Interviewer: The target is a bacterial BON domain-containing protein: MSQASARDHDRPRWYEIRVQGHLDPRWAPWFDGLSLTRDSDGTTTIHGLVPDQAALHGVLQRVRDVGLPLLAVARVEPDPPDGPTTDPR

The starting nanobody, numbered sequentially, is: QVQLVESGGGSVQAGGSLRLSCAASGNISSLLVMGWFRQAPGKEREGVAALFLPLGIAYYADSVKGRFTVSLDNAKNTVYLQMNSLKPEDTALYYCAAGVVFNTDQALRPENYDYWGQGTQVTVSA

In silico complex, binder last:
């Protein structure tokens, strides 16, 4: 899939990115200050507010650069006050 | 919303090749994965191939590894399924699907996909 069309409204969204292996939370600056949580199953979750799709792709490339296998990427929707029928997902 | 339109299905003899296309349109910026599924009459829908869009990583069902290749044309917002060395058991209705959640070990699970195309028929004769 190419970069999304220009008319698609790009906005900050919450993401969780899960990788196999341990990544010390002191590496958070490498991931633009996103939060790092080590899970008991030997995985690390990188999560937080990502400003746009270009930033998401940049974070994913940094995950690739550290060499840990990517396990999952999900848009996590905090209970938003959006109100309209538009699904924020 | 996201719309997916498949094309490229048809009839071919065993050993032949076909290339399926899936053109994506609409609010596609949040898509993380696109996949191909198939369903033969009387059988459950099964995953064939998936492509994690941001990094271009492909996943395949064991039954098609080495024969099928999934790829992306960024300029056309189109995902392809190149199917080589086709067998009669590949006969099915093939669906394109897309999702906003990606799990590596569940990439071929249809319940993880949010948008679906109408399907394109592939028929492989002996």
């Amino acid at each position: 899939m190419s970069q999304a069309s220009a008319r698609d409204h790009d906005r900050p969204r919450w993401y969780e990115i899960r990788v196999q292996g341990h990544l010390d939370p002191r590496w958070a600056p490498w991931f633009d200050g996103l939060s790092l949580t080590r899970d008991s199953d030997g995985t690390t979750t990188i999560h937080g507010l990502v400003p746009d799709q270009a930033a998401l792709h940049g974070v994913l490339q940094r995950v690739r650069d550290v060499g840990l296998p990517l396990l999952a990427v999900a848009r996590v929707e905090p209970d938003p006050p959006d109100g309209p029928t538009t699904d924020p997902r | 919303q996201v719309q997916l339109v498949e094309s490229g299905g048809g009839s071919v003899q065993a050993g032949g090749s076909l290339r399926l296309s899936c053109a994506a349109s609409g609010n596609i910026s949040s898509l993380l994965v696109m996949g191909w599924f198939r369903q033969a009459p009387g059988k459950e829908r099964e995953g064939v191939a998936a492509l994690f869009l941001p990094l271009g990583i492909a996943y395949y069902a064991d039954s098609v590894k080495g024969r099928f290749t999934v790829s992306l044309d960024n300029a056309k917002n189109t995902v392809y399924l190149q199917m080589n060395s086709l067998k009669p058991e590949d006969t099915a209705l093939y669906y394109c699907a897309a999702g906003v959640v990606f799990n590596t070990d569940q990439a071929l699970r249809p319940e993880n996909y949010d948008y679906w195309g109408q399907g394109t028929q592939v028929t492989v004769s002996a």

Designer: Every structure and outcome here comes from computational prediction, not from an assay.

Interviewer: Suppose S29E, S30T and F52D enter the binder. Both CDR1 serines graze the target, while F52 in CDR2 rests against target L60, L70 and V73. What happens to binding?

Designer: It is predicted to weaken, with no reliable pose. Putting a charge against that hydrophobic patch is probably costly, though three simultaneous mutations obscure the cause.

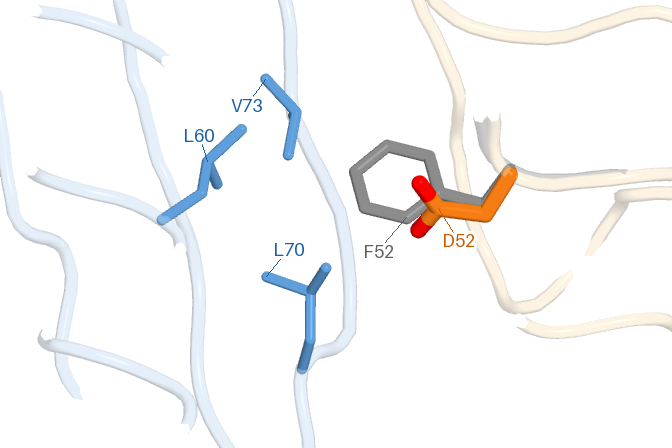
F52D on the earlier pose near L60, L70 and V73, with the old side chain gray, the new one orange and target residues blue. The close-ups each come from a single predicted structure, whose polar contacts are dashed; the discussion ignores those that don't recur across predictions.

Interviewer: Would L32E, P54R and F102I be an upgrade? L32 touches target V73, P54 meets target H57 and L60, and F102 in CDR3 hydrogen-bonds to target V73, backbone to backbone.

Designer: No, a predicted downgrade, with no dependable placement. Two nonpolar contacts become charged, which may suit this surface poorly.

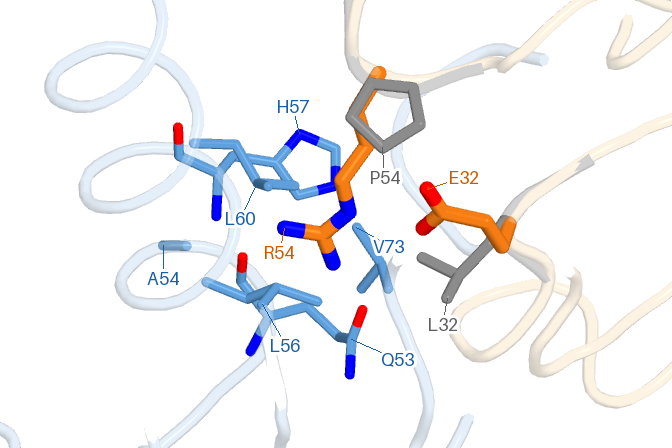
P54R and L32E on the earlier pose, near target H57, L60 and V73.

Interviewer: S30 only brushes target D8, Q53 and R75. Does S30F leave affinity intact?

Designer: Yes, predicted affinity is about the same. The ring lies against target R13 and R75, but these added contacts bring no clear gain, so we keep serine.

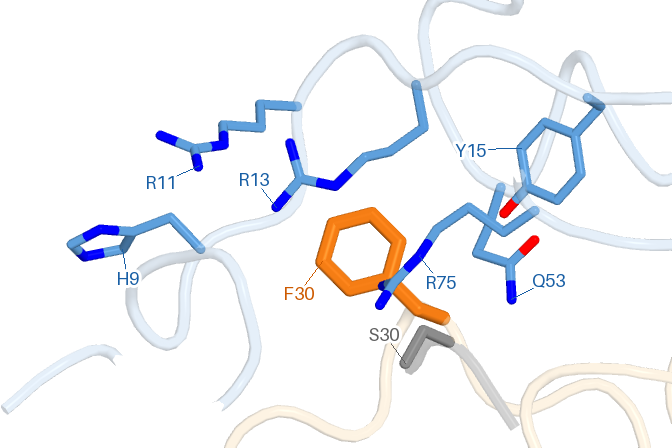
S30F with target R13, Y15 and R75.

Interviewer: Is binding better or worse with L32F, L53N and V101I? L32 contacts target V73, L53 skims target M1, and V101 sits against target A74.

Designer: Worse, most likely. The complex becomes uncertain, and I cannot tell which mutation is responsible.

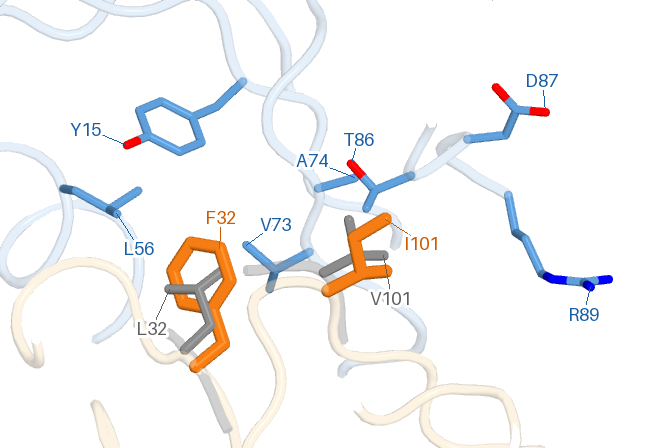
L32F and V101I with target Y15, L56, V73 and A74.

Interviewer: Would N27F, S29W and L55I be preferred over the running best? N27 and S29 graze target D8, and L55 nestles against target L60, Q61 and R64.

Designer: No, the running best is predicted to bind better. The variant has no convincing pose; the bulky rings or the reshaped position 55 could be responsible.

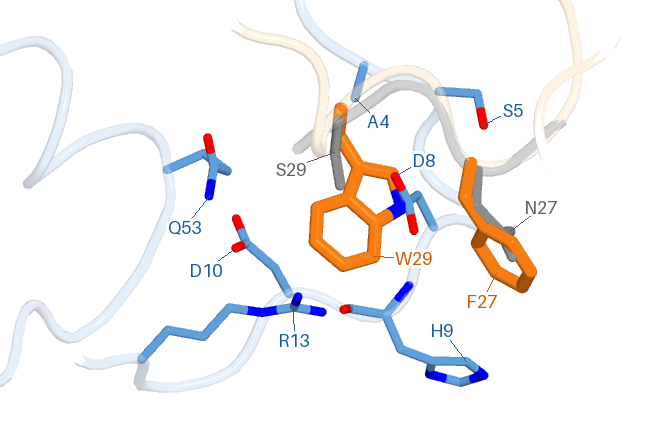
S29W and N27F on the earlier pose, near target D8, H9 and Q53.

Interviewer: Do L32R, M34N and P54V make a stronger or weaker binder? L32 meets target V73, M34 hardly reaches target M1, and P54 lies on target H57 and L60.

Designer: Weaker, by prediction, with no settled pose. Arginine may fit poorly beside the target's valine, and losing proline may loosen CDR2.

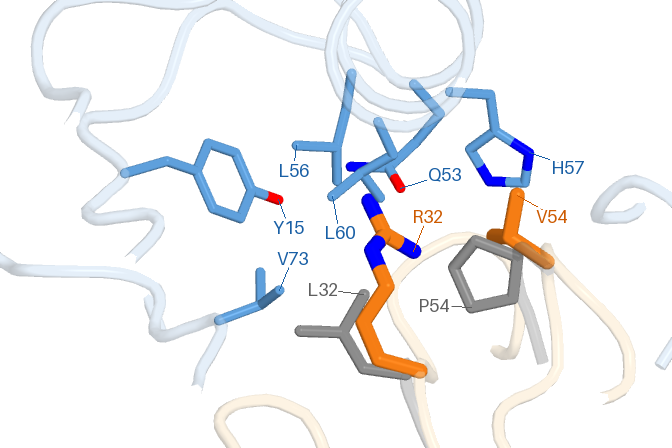
P54V and L32R on the earlier pose, near target H57, L60 and V73.

Interviewer: What happens with I28L, S29E and L55T? The first two positions touch the target lightly, while L55 leans on its helix at L60, Q61 and R64.

Designer: Binding would probably weaken, and the pose is unreliable. Threonine offers that helix less nonpolar surface, though its effect is not isolated.

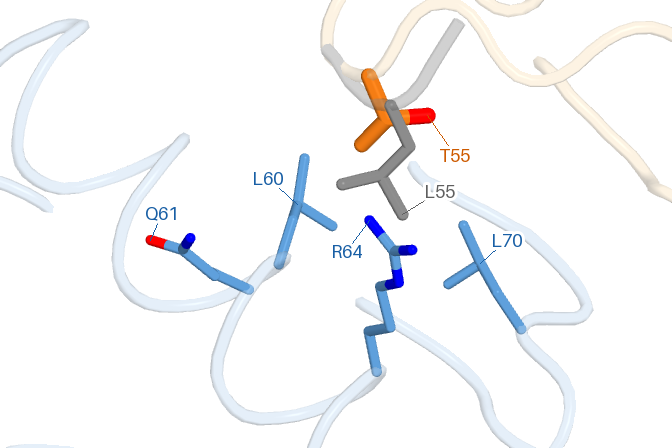
L55T with target L60, Q61 and R64.

Interviewer: Suppose we swap in I28R, L32I and L53V. I28 and L53 brush target M1, and L32 contacts target V73. An upgrade?

Designer: No, a predicted downgrade, again without a trustworthy pose. Branching near the backbone at 32 and 53 might disturb packing, but so might the new charge at 28.

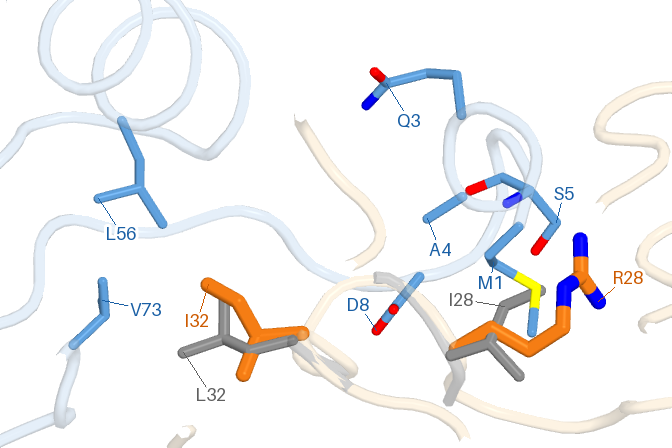
L32I and I28R on the earlier pose, near target M1, L56 and V73.

Interviewer: Does L55I alone preserve affinity? That is the leucine against target L60, Q61 and R64.

Designer: No, predicted affinity drops, and the placement becomes doubtful. Isoleucine is similarly hydrophobic but branches closer to the backbone, so shape seems to matter. Threonine shares that branching, and this mutation could also account for the loss alongside N27F and S29W.

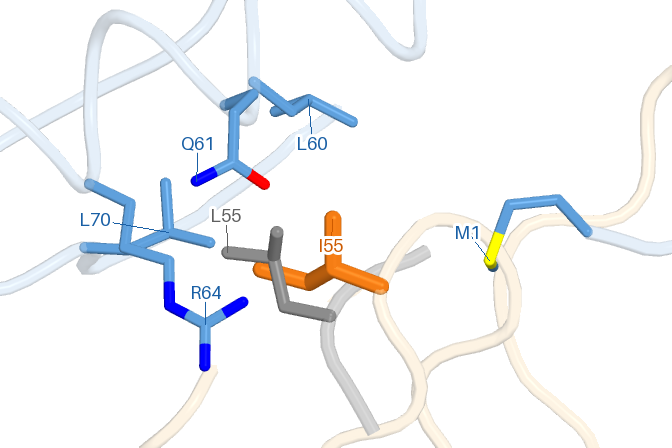
L55I with target L60, Q61, R64 and L70.

Interviewer: Better or worse with L32F, F102Y and T104L? L32 touches target V73, and F102 bonds to its backbone. T104 rests on target L71 and hydrogen-bonds to the backbone of target L70 and L71.

Designer: Better, most likely, and this becomes the running best. F32 reaches target Y15, L56, V73 and A74. Y102 keeps its backbone bond and lies along target L70 through V73. L104 retains the packing and backbone pairing with target L71, though threonine's other bonds go, as does P54's contact with target H57. Broader hydrophobic coverage plausibly helps, but no single mutation earns the credit. L32F also appeared in a losing trial, so its partners matter.

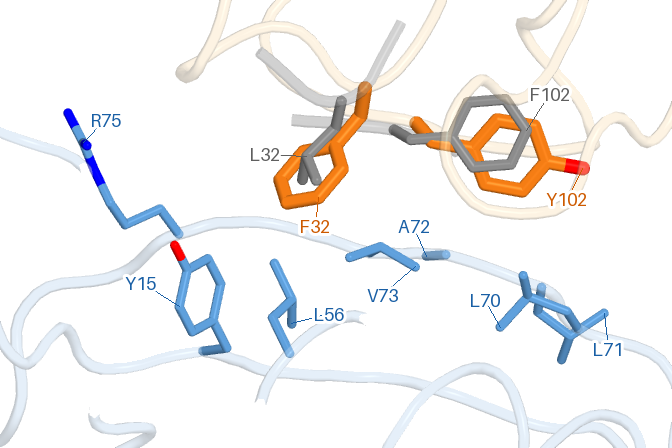
F102Y and L32F with target Y15, L56, L71 and V73.

Interviewer: Would F32L, P54V and V100N be preferred? F32 spans target Y15, L56, V73 and A74, P54 touches target L60, and V100 has no persistent contact.

Designer: No, the running best is predicted to bind far better, and the variant has no reliable pose. Shrinking residue 32 probably gives up coverage, though the other mutations may contribute.

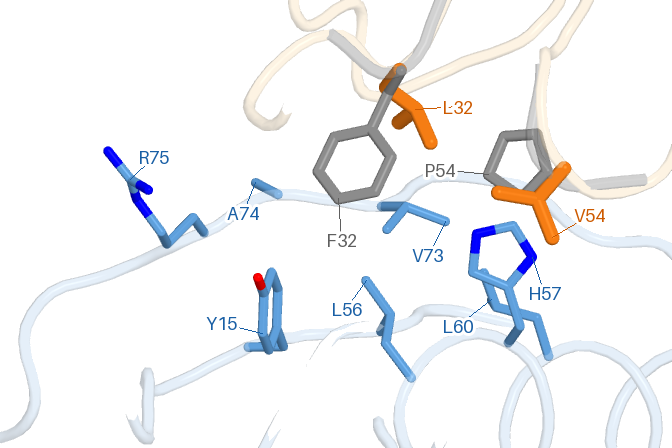
F32L and P54V on the earlier pose, near target Y15, L56, L60 and V73.

Interviewer: Stronger or weaker with N27E, F32Y and Y102K? N27 makes no steady contact, F32 sits by target Y15 and L56, and Y102 covers target L70 through V73.

Designer: Much weaker, the prediction says, with an uncertain complex. A hydroxyl at 32 and a charge at 102 may both be awkward against largely nonpolar partners.

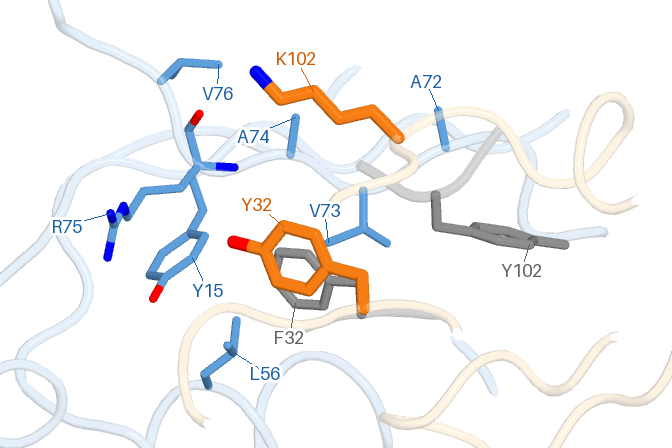
F32Y and Y102K on the earlier pose, near target Y15, L56, A72 and V73.

Interviewer: Suppose Y102F is introduced alone, restoring the original residue along target L70 through V73. What happens?

Designer: Binding would likely improve, giving a new running best. F102 lies against target L70, L71 and A72 and keeps the backbone bond to V73. The hydroxyl seems a liability, perhaps because burying it costs hydration. That suggests the earlier gain came from L32F, T104L or both.

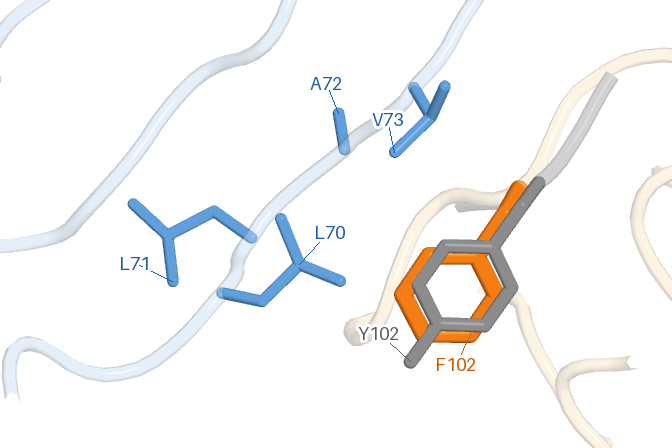
Y102F with target L70, L71, A72 and V73.

Interviewer: Are S29R, F52M and N103V an upgrade? S29 now touches target H9, F52 covers target L60, L70 and V73, and N103 skims target L71 and A72.

Designer: No, a large predicted downgrade, with no credible pose. Flexible methionine may fill the patch less well than a flat ring. Both replacements of F52 fare badly, although neither comes alone.

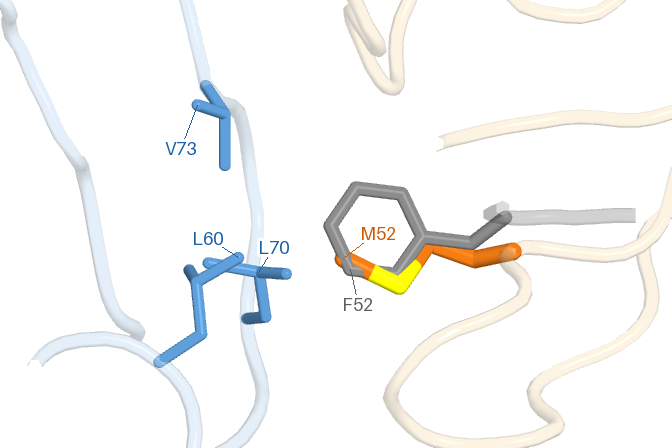
F52M with target L60, L70 and V73.

Interviewer: Do F32W, F102I and L104V leave affinity intact? F32 meets target Y15, L56, V73 and A74, while F102 and L104 pair with the target strand at V73 and L71.

Designer: No, predicted affinity drops sharply, and the pose is unresolved. All three stay hydrophobic, so fit is the likely problem: tryptophan may be too large, and isoleucine and valine too short.

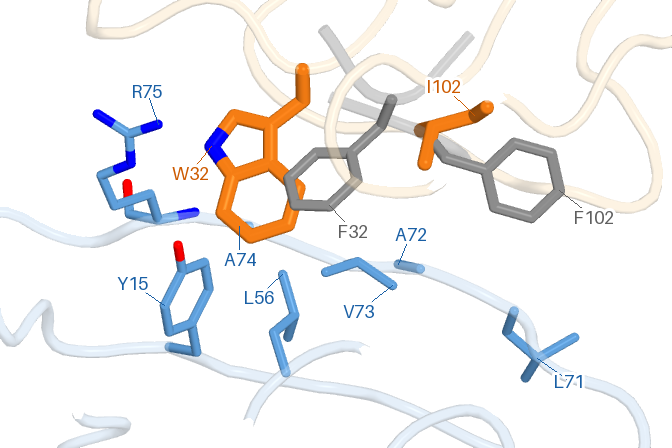
F32W and F102I with target Y15, L56, L71 and V73.

Interviewer: Is binding worse or better with N103L, Q106R and A107I in CDR3? N103 grazes target L71 and A72, and the others have no lasting contact.

Designer: Far better, most likely, making this the running best. The contacts don't explain it: L103 still only grazes those residues, and R106 and I107 make no steady contact. The mutations might stabilize the loop's binding shape, but that is conjecture.

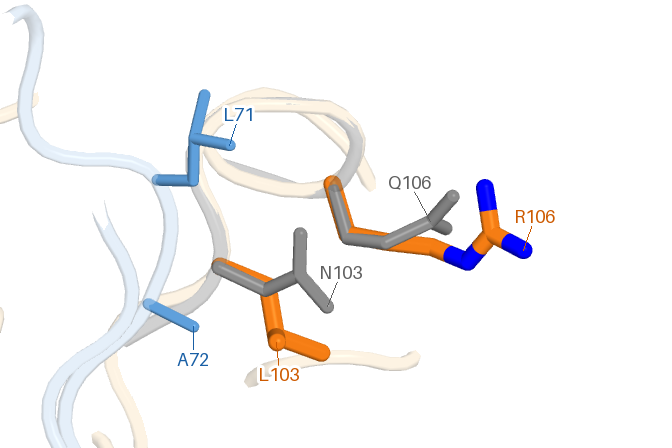
N103L and Q106R with target L71 and A72.

Interviewer: Would A58P be preferred over the running best? A58 is in CDR2, without regular target contact.

Designer: No, neither is predicted to bind better. Proline makes no steady contact either and seems merely tolerated, so alanine stays.

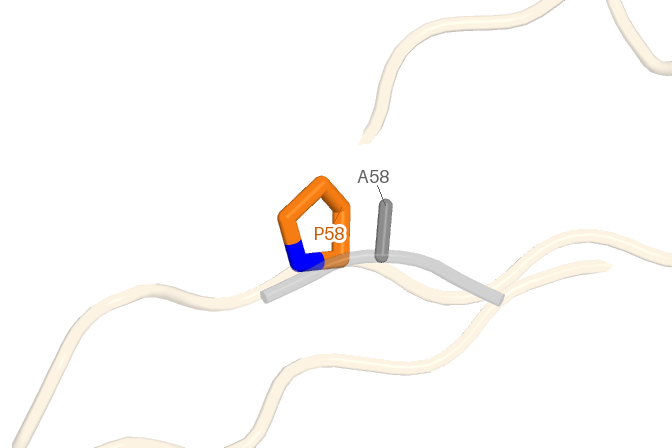
A58P, with no target residue close enough to be drawn.

Interviewer: Which design is best overall?

Designer: The one carrying L32F, N103L, T104L, Q106R and A107I. It has a confident modelled interface and is predicted to bind far better than the start: QVQLVESGGGSVQAGGSLRLSCAASGNISSLFVMGWFRQAPGKEREGVAALFLPLGIAYYADSVKGRFTVSLDNAKNTVYLQMNSLKPEDTALYYCAAGVVFLLDRILRPENYDYWGQGTQVTVSA

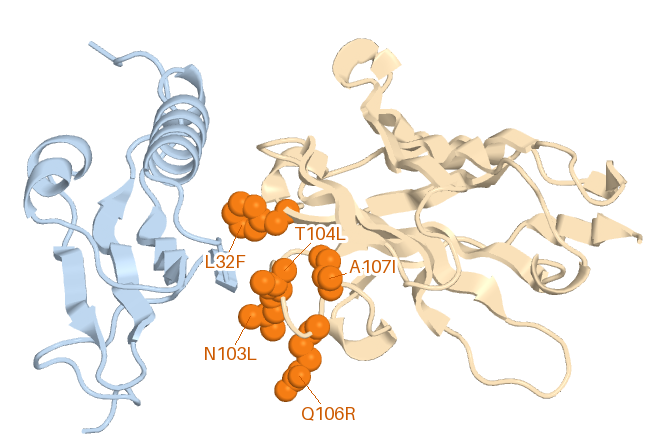
The whole final complex, with the target pale blue, the binder pale orange and side chains that differ from the start as orange spheres.

Interviewer: What does this target want from a binder?

Designer: The predictions favor well-fitted hydrophobic side chains across its helix and neighboring strand. On the binder, that means phenylalanine at 32 against target Y15, L56, V73 and A74, and at 52 against target L60, L70 and V73. Binder P54 and L55 cover the helix from H57 to R64. In CDR3, V101 meets target A74, while F102 and L104 combine packing with backbone bonds to target V73 and L71. L103, R106 and I107 are favored as a group.

The predictions disfavor isoleucine at 55 and tyrosine at 102, each shown by a single mutation. More tentatively, since the evidence comes from combinations, they argue against charges at 32, 52, 54 or 102, and against assuming that one hydrophobic side chain can stand in for another.